# Shaping a minibinder for cyclic pyranopterin monophosphate synthase

An isoleucine on a target helix, next to an arginine, offers a greasy foothold on bacterial cyclic pyranopterin monophosphate synthase. The site spans helices and neighboring strands. All structures and outcomes here are computed, with no affinity measurements behind them.

Target: MSKLTHINQNGNAHMVDVSGKAITTRTASAVGYVSMQAETLQLIVDGGHKKGDVFATARIAGIQAAKKCADLIPLCHPLALTSIRVELTPNIELQRVDIETFCKLDGKTGVEMEALTAASVTALTLYDMCKAVDKTMEISGIKVSEKRGGKSDW

Starting binder, 70 residues: MTYRERLRAPYIEEVEWQRANLARLARERGVPVPPDATLAEVVEALRAAGVPLDPADTQGLLEDFERLFQ

Folding the sequences together gives this model.
Amino acid sequence: MSKLTHINQNGNAHMVDVSGKAITTRTASAVGYVSMQAETLQLIVDGGHKKGDVFATARIAGIQAAKKCADLIPLCHPLALTSIRVELTPNIELQRVDIETFCKLDGKTGVEMEALTAASVTALTLYDMCKAVDKTMEISGIKVSEKRGGKSDW
Amino acid sequence: MTYRERLRAPYIEEVEWQRANLARLARERGVPVPPDATLAEVVEALRAAGVPLDPADTQGLLEDFERLFQ
């Protein structure tokens, strides 16, 4: 079993020391989805102008959340991200909105927590925007889908 | 206040954040950019100088901004 890196030898929480790591281009992607009734999803798709407001609101919330990750996750380092993307895609067949996020920096720390935070808050914002018409929605599948630029990419 | 009006300040903030990041890249690469350049102007300056940019990095934000706020 791998050692938990946020727990020191005395079992107390601490931030990971990265002072000895190389500066590289580091990226991570995360995914998730929000399941909903077909009617709810169709309202989003058919709404045109209104659909744009739902996705735009969720996108900006996810972008801002990635930048605030260290404010939300106590042992994450504050990071100077250089790129944050949030993509939202209706999936009619699976009755859900698919979310993909991507974060990038040049630095010493991976950015998977920022990508996960962005995906999570994007999903929360979709839920909030649609909850008046659909009480059955589920946020699911939040995970890292890709991580690059760390030690394993030597 | 409408959802669009509530989105304006966050979108202006994020457009400025992207602009500042790319302006910093321009300074690092020796690409001259006026201090009052817009995000689009910084992107064009970097493109004209041959600095590689992933267009997806700014596309969604700019498209949302133009569609919602003109």

Each round alters the running best. Residues belong to the binder unless marked as the target's.

## Round 1

Would leucine in place of Arg4 and valine in place of Trp17 disrupt binding?

Prediction: No, binding looks undisturbed. Position 4 loses its salt bridge to target Asp53, and valine only grazes target Lys67, where tryptophan also covers target Leu81, Thr82 and Ile84. The contacts do not explain this tolerance. Neither replacement is kept.

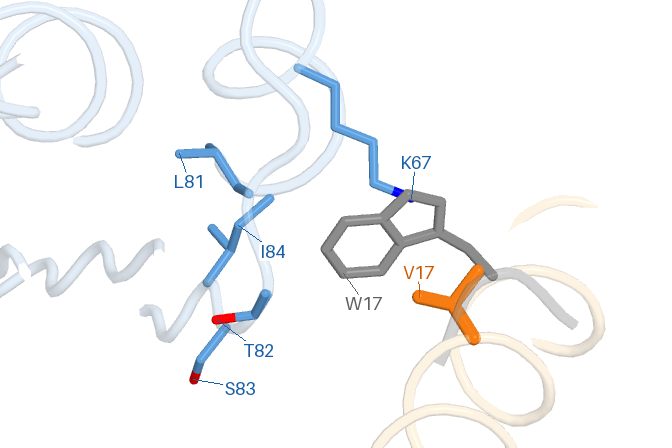
Valine in place of Trp17 near target Lys67 and Ile84, with old side chains gray, new ones orange and target residues blue. These views use one predicted model apiece and draw its polar contacts as dashes; some don't hold up in repeat predictions, and the text doesn't count them.

## Round 2

How do tyrosine in place of Leu7 and serine in place of Pro10 affect binding strength?

Prediction: It decreases, and no reliable complex emerges. Leu7 rests against target Thr57, where a bulky ring may fit poorly, while Pro10 only skims target Ile60 and Gln64. Either replacement could be responsible.

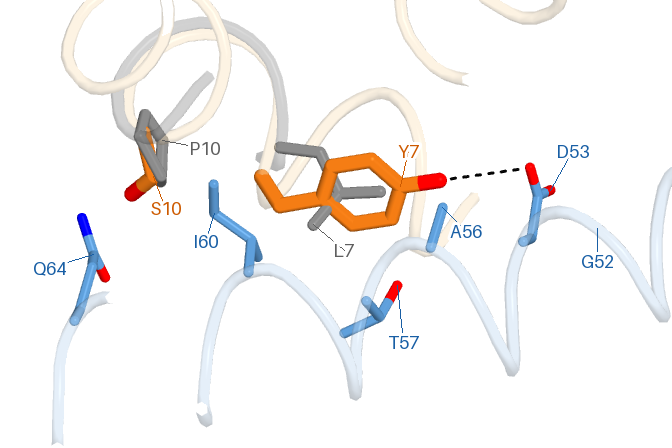
Tyrosine at 7 and serine at 10 near target Thr57 and Ile60.

## Round 3

Does the binder improve with phenylalanine in place of both Tyr3 and Tyr11, alanine in place of Glu14 and glutamate in place of Ala56?

Prediction: No, it binds more poorly, with uncertain placement. The replacements remove Tyr11's hydroxyl, the likely donor to the backbone of target Ala56, and Glu14's charge, which pairs with target Lys67. Blame cannot be apportioned.

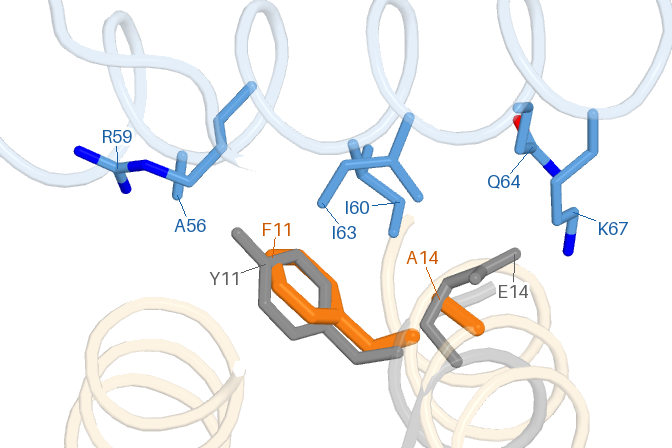
Alanine at 14 and phenylalanine at 11 near target Ala56, Ile60 and Lys67.

## Round 4

Would aspartate in place of Glu13 compromise the binder's hold?

Prediction: Unlikely; the hold probably stays the same. The shorter acid gives up only a glancing contact with target Gln64, suggesting a peripheral position. Glu13 stays.

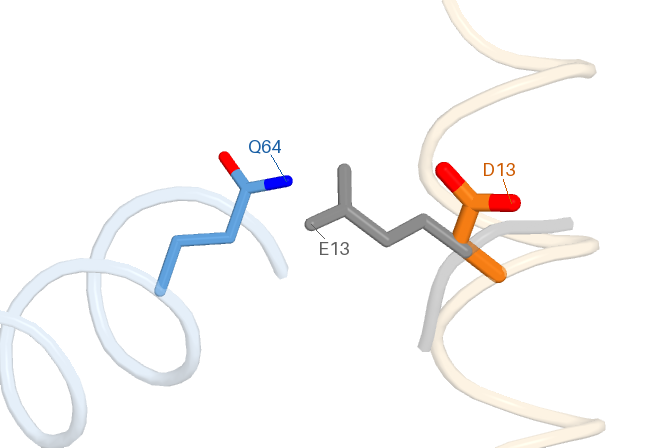
Aspartate at 13 near target Gln64.

## Round 5

Would phenylalanine in place of Tyr3 and serine in place of Glu14 disrupt binding?

Prediction: No, binding holds level. Phenylalanine still meets target Met129 and adds target Asp53. Serine loses the packing on target Ile60 and Ile63 but hydrogen-bonds to target Lys67, perhaps standing in for the salt bridge. The running best is unchanged.

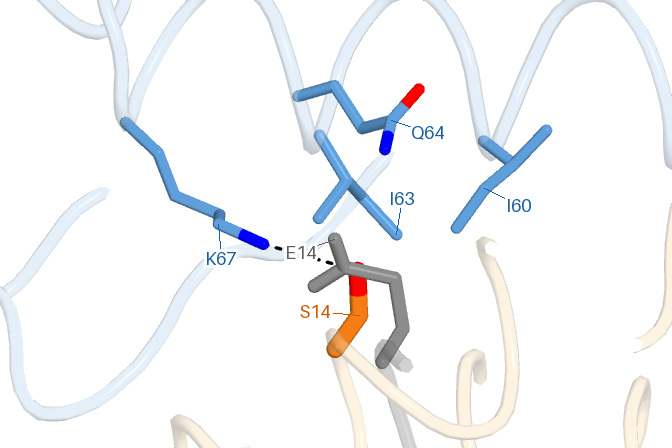
Serine at 14 near target Ile60, Ile63 and Lys67.

## Round 6

What do arginine in place of Pro10 and glutamate in place of Arg24 do to binding strength?

Prediction: It is essentially unaffected. The long arginine leans on target Gln64 without evident benefit, and position 24 has no lasting contact either way. Neither is retained.

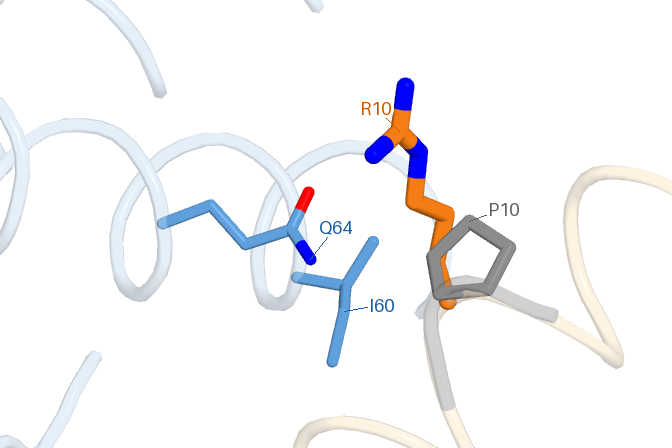
Arginine at 10 near target Ile60 and Gln64.

## Round 7

Does lysine in place of Glu14 make a better binder than the running best?

Prediction: No, a poorer one, with no trustworthy docking. An acid paired with target Lys67 becomes a like charge. Since neutral serine is tolerated in round 5, repulsion seems likelier to blame than the lost salt bridge.

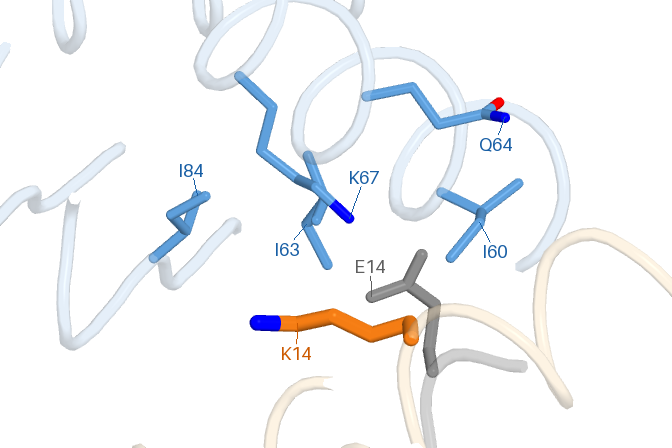
Lysine at 14 near target Ile63 and Lys67.

## Round 8

Would leucine in place of Pro10 and arginine in place of Leu62 compromise the hold?

Prediction: Unlikely; it probably tightens. Leucine packs against target Ile60, which proline only brushes, and also suits a helix better. Arg62 makes no lasting contact yet. Tyr3 gains a hydrogen bond to target Thr57, while Asp57 loses its salt bridge to target Arg85. Leucine is the plausible contributor, though untested alone. Both carry forward.

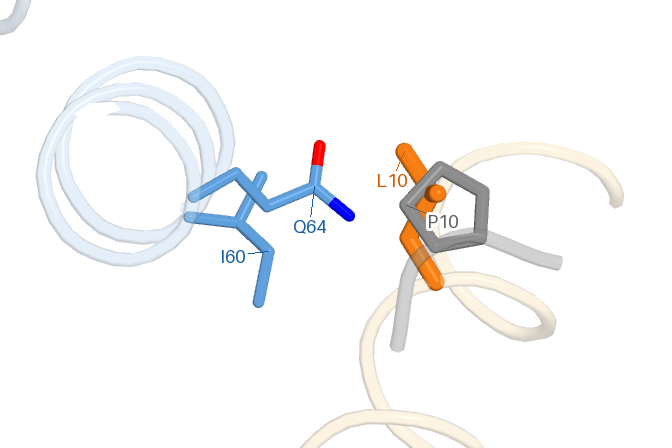
Leucine at 10 near target Ile60 and Gln64.

## Round 9

Would tyrosine in place of both Leu7 and Phe65, with arginine in place of both Trp17 and Leu61, disrupt binding?

Prediction: Yes, severely, leaving no credible complex. Positive charges replace Trp17 beside target Lys67 and Leu61 against target Ile63, inviting repulsion and buried charge. Tyrosine at 7 also features in round 2's setback.

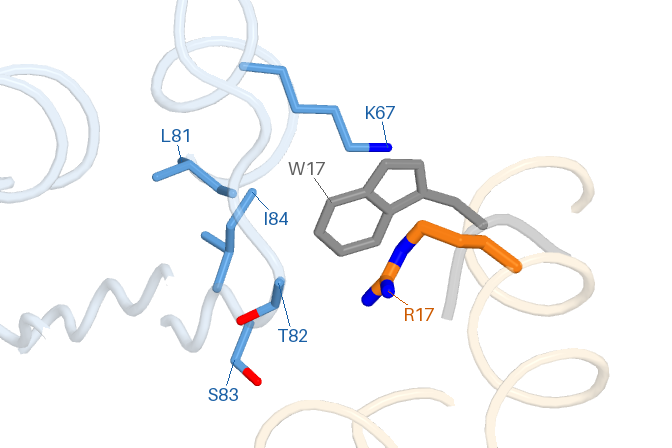
Arginine at 17 near target Lys67, Leu81 and Ile84.

## Round 10

How do valine in place of Arg4 and proline in place of Leu7 affect binding strength?

Prediction: It decreases. Position 4 has no stable contact here before or after. Proline scarcely reaches target Thr57, Leu7's partner, and may distort the first helix, which would fit the loss of Tyr3's hydrogen bond to that threonine.

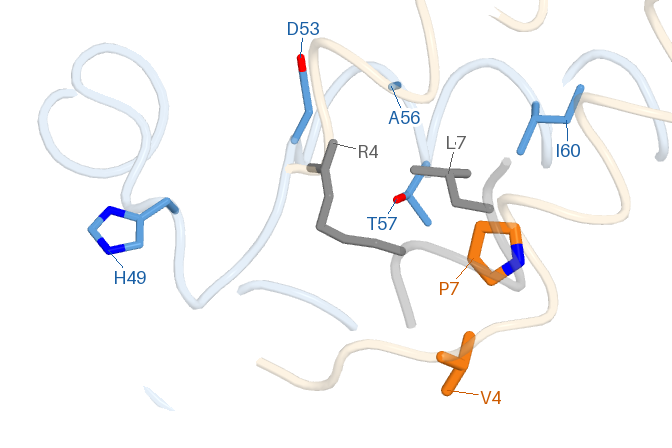
Proline at 7 and valine at 4 near target Asp53 and Thr57.

## Round 11

Is the binder better with glutamate in place of Leu7, phenylalanine in place of both Trp17 and Leu68, and asparagine in place of Asp64?

Prediction: No, it is much poorer, and its position is unresolved. Asparagine cannot keep Asp64's salt bridge to target Arg59, glutamate puts charge into the packing at target Thr57, and both phenylalanines reshape existing contacts. Any could contribute.

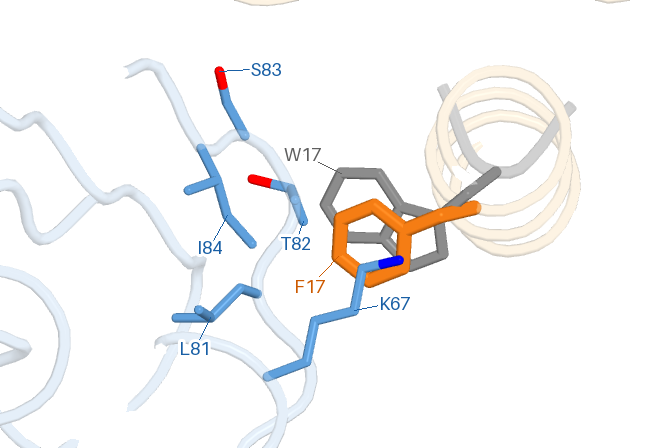
Phenylalanine at 17 near target Lys67 and Ile84.

## Round 12

Would phenylalanine in place of Gly60 compromise the hold?

Prediction: Unlikely; it probably tightens greatly. Glycine makes no steady contact, whereas the ring packs against target Ile63, taking over from Leu61. Gln18 gains hydrogen bonds to target Ser83 and the backbone of target Thr82, and Asp54 pairs with target Lys104, although Asp64's salt bridge lapses. Covering the hydrophobic spot apparently reseats the binder. This becomes the running best.

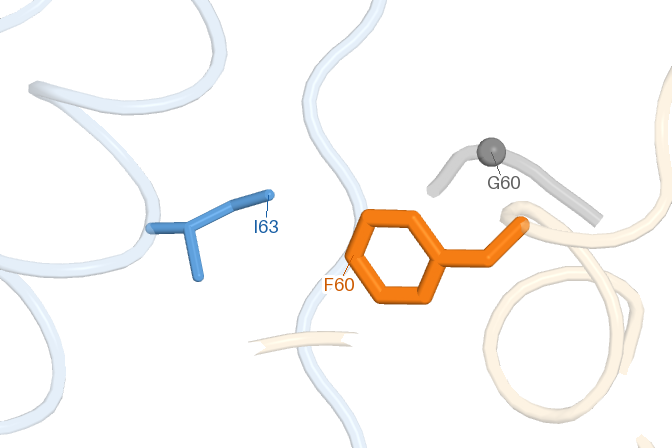
Phenylalanine at 60 near target Ile63, with the old binder laid onto the new pose.

## Round 13

Would asparagine in place of Tyr3, glutamate in place of both Arg4 and Gln18, and leucine in place of Ala56 disrupt binding?

Prediction: Yes, badly. Position 3 loses target Lys51, Thr57 and Met129, position 4 its salt bridge to target Asp53, and position 18 both hydrogen bonds. Leucine still meets target Arg85 and Phe102, so the other losses look more suspect.

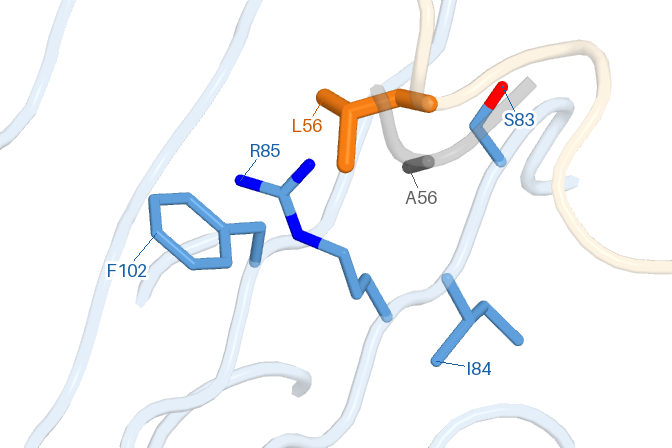
Leucine at 56 near target Ser83, Arg85 and Phe102.

## Round 14

What happens to binding strength with asparagine in place of Tyr11, tyrosine in place of Glu14, phenylalanine in place of Arg62 and serine in place of Phe65?

Prediction: It falls sharply, with no dependable binding geometry. Glu14 and Arg62 now pair with target Lys67 and Glu87 respectively, which uncharged rings cannot do, and serine is probably too small to copy Phe65's packing on target Arg59. These effects cannot be separated.

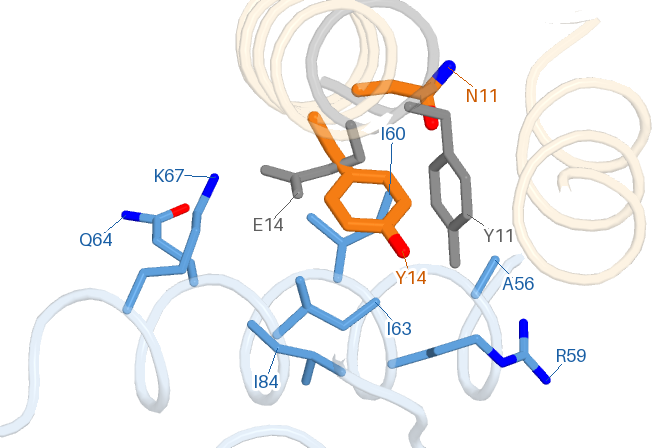
Tyrosine at 14 and asparagine at 11 near target Ile60 and Lys67.

## Round 15

Do histidine in place of Arg4 and tryptophan in place of Pro55 make a better binder?

Prediction: No, a poorer one. Histidine drops the salt bridge to target Asp53. Tryptophan, like proline, packs on target Arg85, but its bulk may displace its neighbors: Ala56 leaves that arginine and Asp54 stops packing on target Lys104.

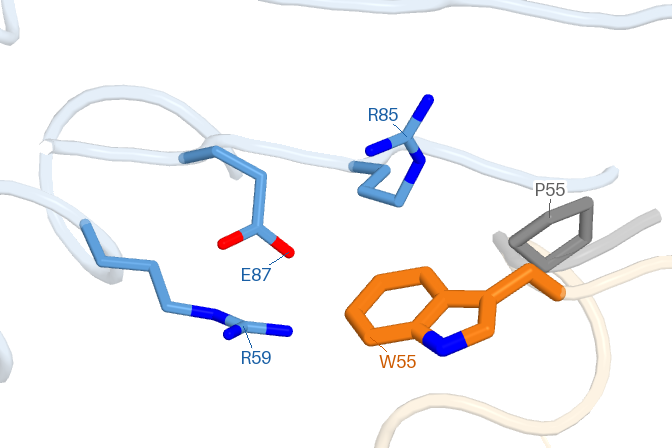
Tryptophan at 55 near target Arg85 and Glu87.

## Round 16

Would valine in place of Tyr11, proline in place of Glu63, threonine in place of Glu66 and tyrosine in place of Phe69 compromise the hold?

Prediction: Unlikely; it probably tightens. Compact valine packs against target Ile60, which Tyr11 by now hardly touches. The other three make no lasting contact but may adjust the last helix, where Asp64 regains its salt bridge to target Arg59. The credit is shared, and all four carry forward.

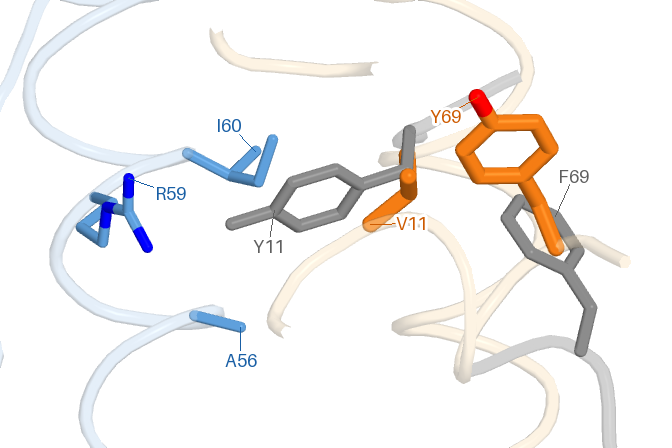
Valine at 11 and tyrosine at 69, with target Ala56, Arg59 and Ile60.

## Round 17

Would aspartate in place of Tyr3, glutamine in place of Leu10, leucine in place of Phe60 and asparagine in place of Arg62 disrupt binding?

Prediction: Yes, heavily. Position 3 lets go of target Asp53, Thr57 and Met129. Packing on target Ile60 and Ile63 fades to light touches at positions 10 and 60, and the salt bridge to target Glu87 disappears. New hydrogen bonds from Gln59 apparently cannot compensate.

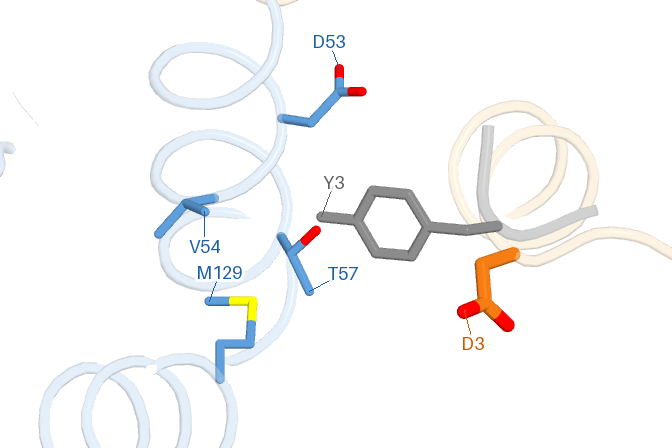
Aspartate at 3 near target Asp53, Thr57 and Met129.

## Round 18

How does binding strength respond to tryptophan in place of Tyr3, methionine in place of Gln59, glycine in place of Phe60 and proline in place of Arg67?

Prediction: It drops steeply, and the model finds no convincing fit. Glycine undoes round 12's packing on target Ile63, a likely cause. Gln59's hydrogen bond to the backbone of target Ile84, Arg67's salt bridge to target Asp53 and Tyr3's hydrogen bonds are also at stake.

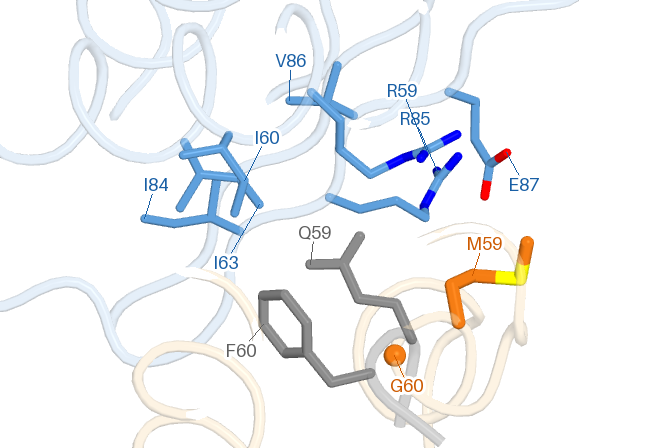
Methionine at 59 and glycine at 60 near target Ile63, Ile84 and Arg85.

## What the target wants

The overall best design comes from round 16 and includes the replacements from rounds 8 and 12. It is predicted to bind far better than the start, with a confidently modelled interface.

Final binder: MTYRERLRALVIEEVEWQRANLARLARERGVPVPPDATLAEVVEALRAAGVPLDPADTQFLRPDFTRLYQ

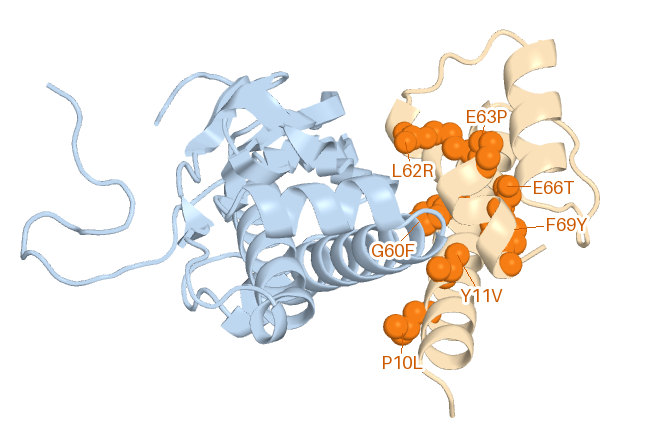
The final complex, with target pale blue, binder pale orange and changed side chains as orange spheres.

The predictions favor hydrophobic cover for target Ile63 and Ile60: phenylalanine at binder position 60, the only gain traced to a single replacement, with leucine at 10 and valine at 11. They also favor an aromatic ring at 3 against target Met129 and leucine at 7 against target Thr57. Trp17 spreads across the target's strand edge, though valine is tolerated early on.

Around this core, the favored design uses Gln18, Asn21 and Gln59 to hydrogen-bond to that strand. Acids at 14, 54 and 57, and 64 face target Lys67, Lys104 and Arg59 respectively, while Arg4 and Arg67 pair with target Asp53.

The clearest thing to avoid is a positive charge at 14. On weaker evidence from combined replacements, the predictions also disfavor small polar residues at 3, tyrosine, proline or glutamate at 7, bulk at 55 and a smaller side chain at 60.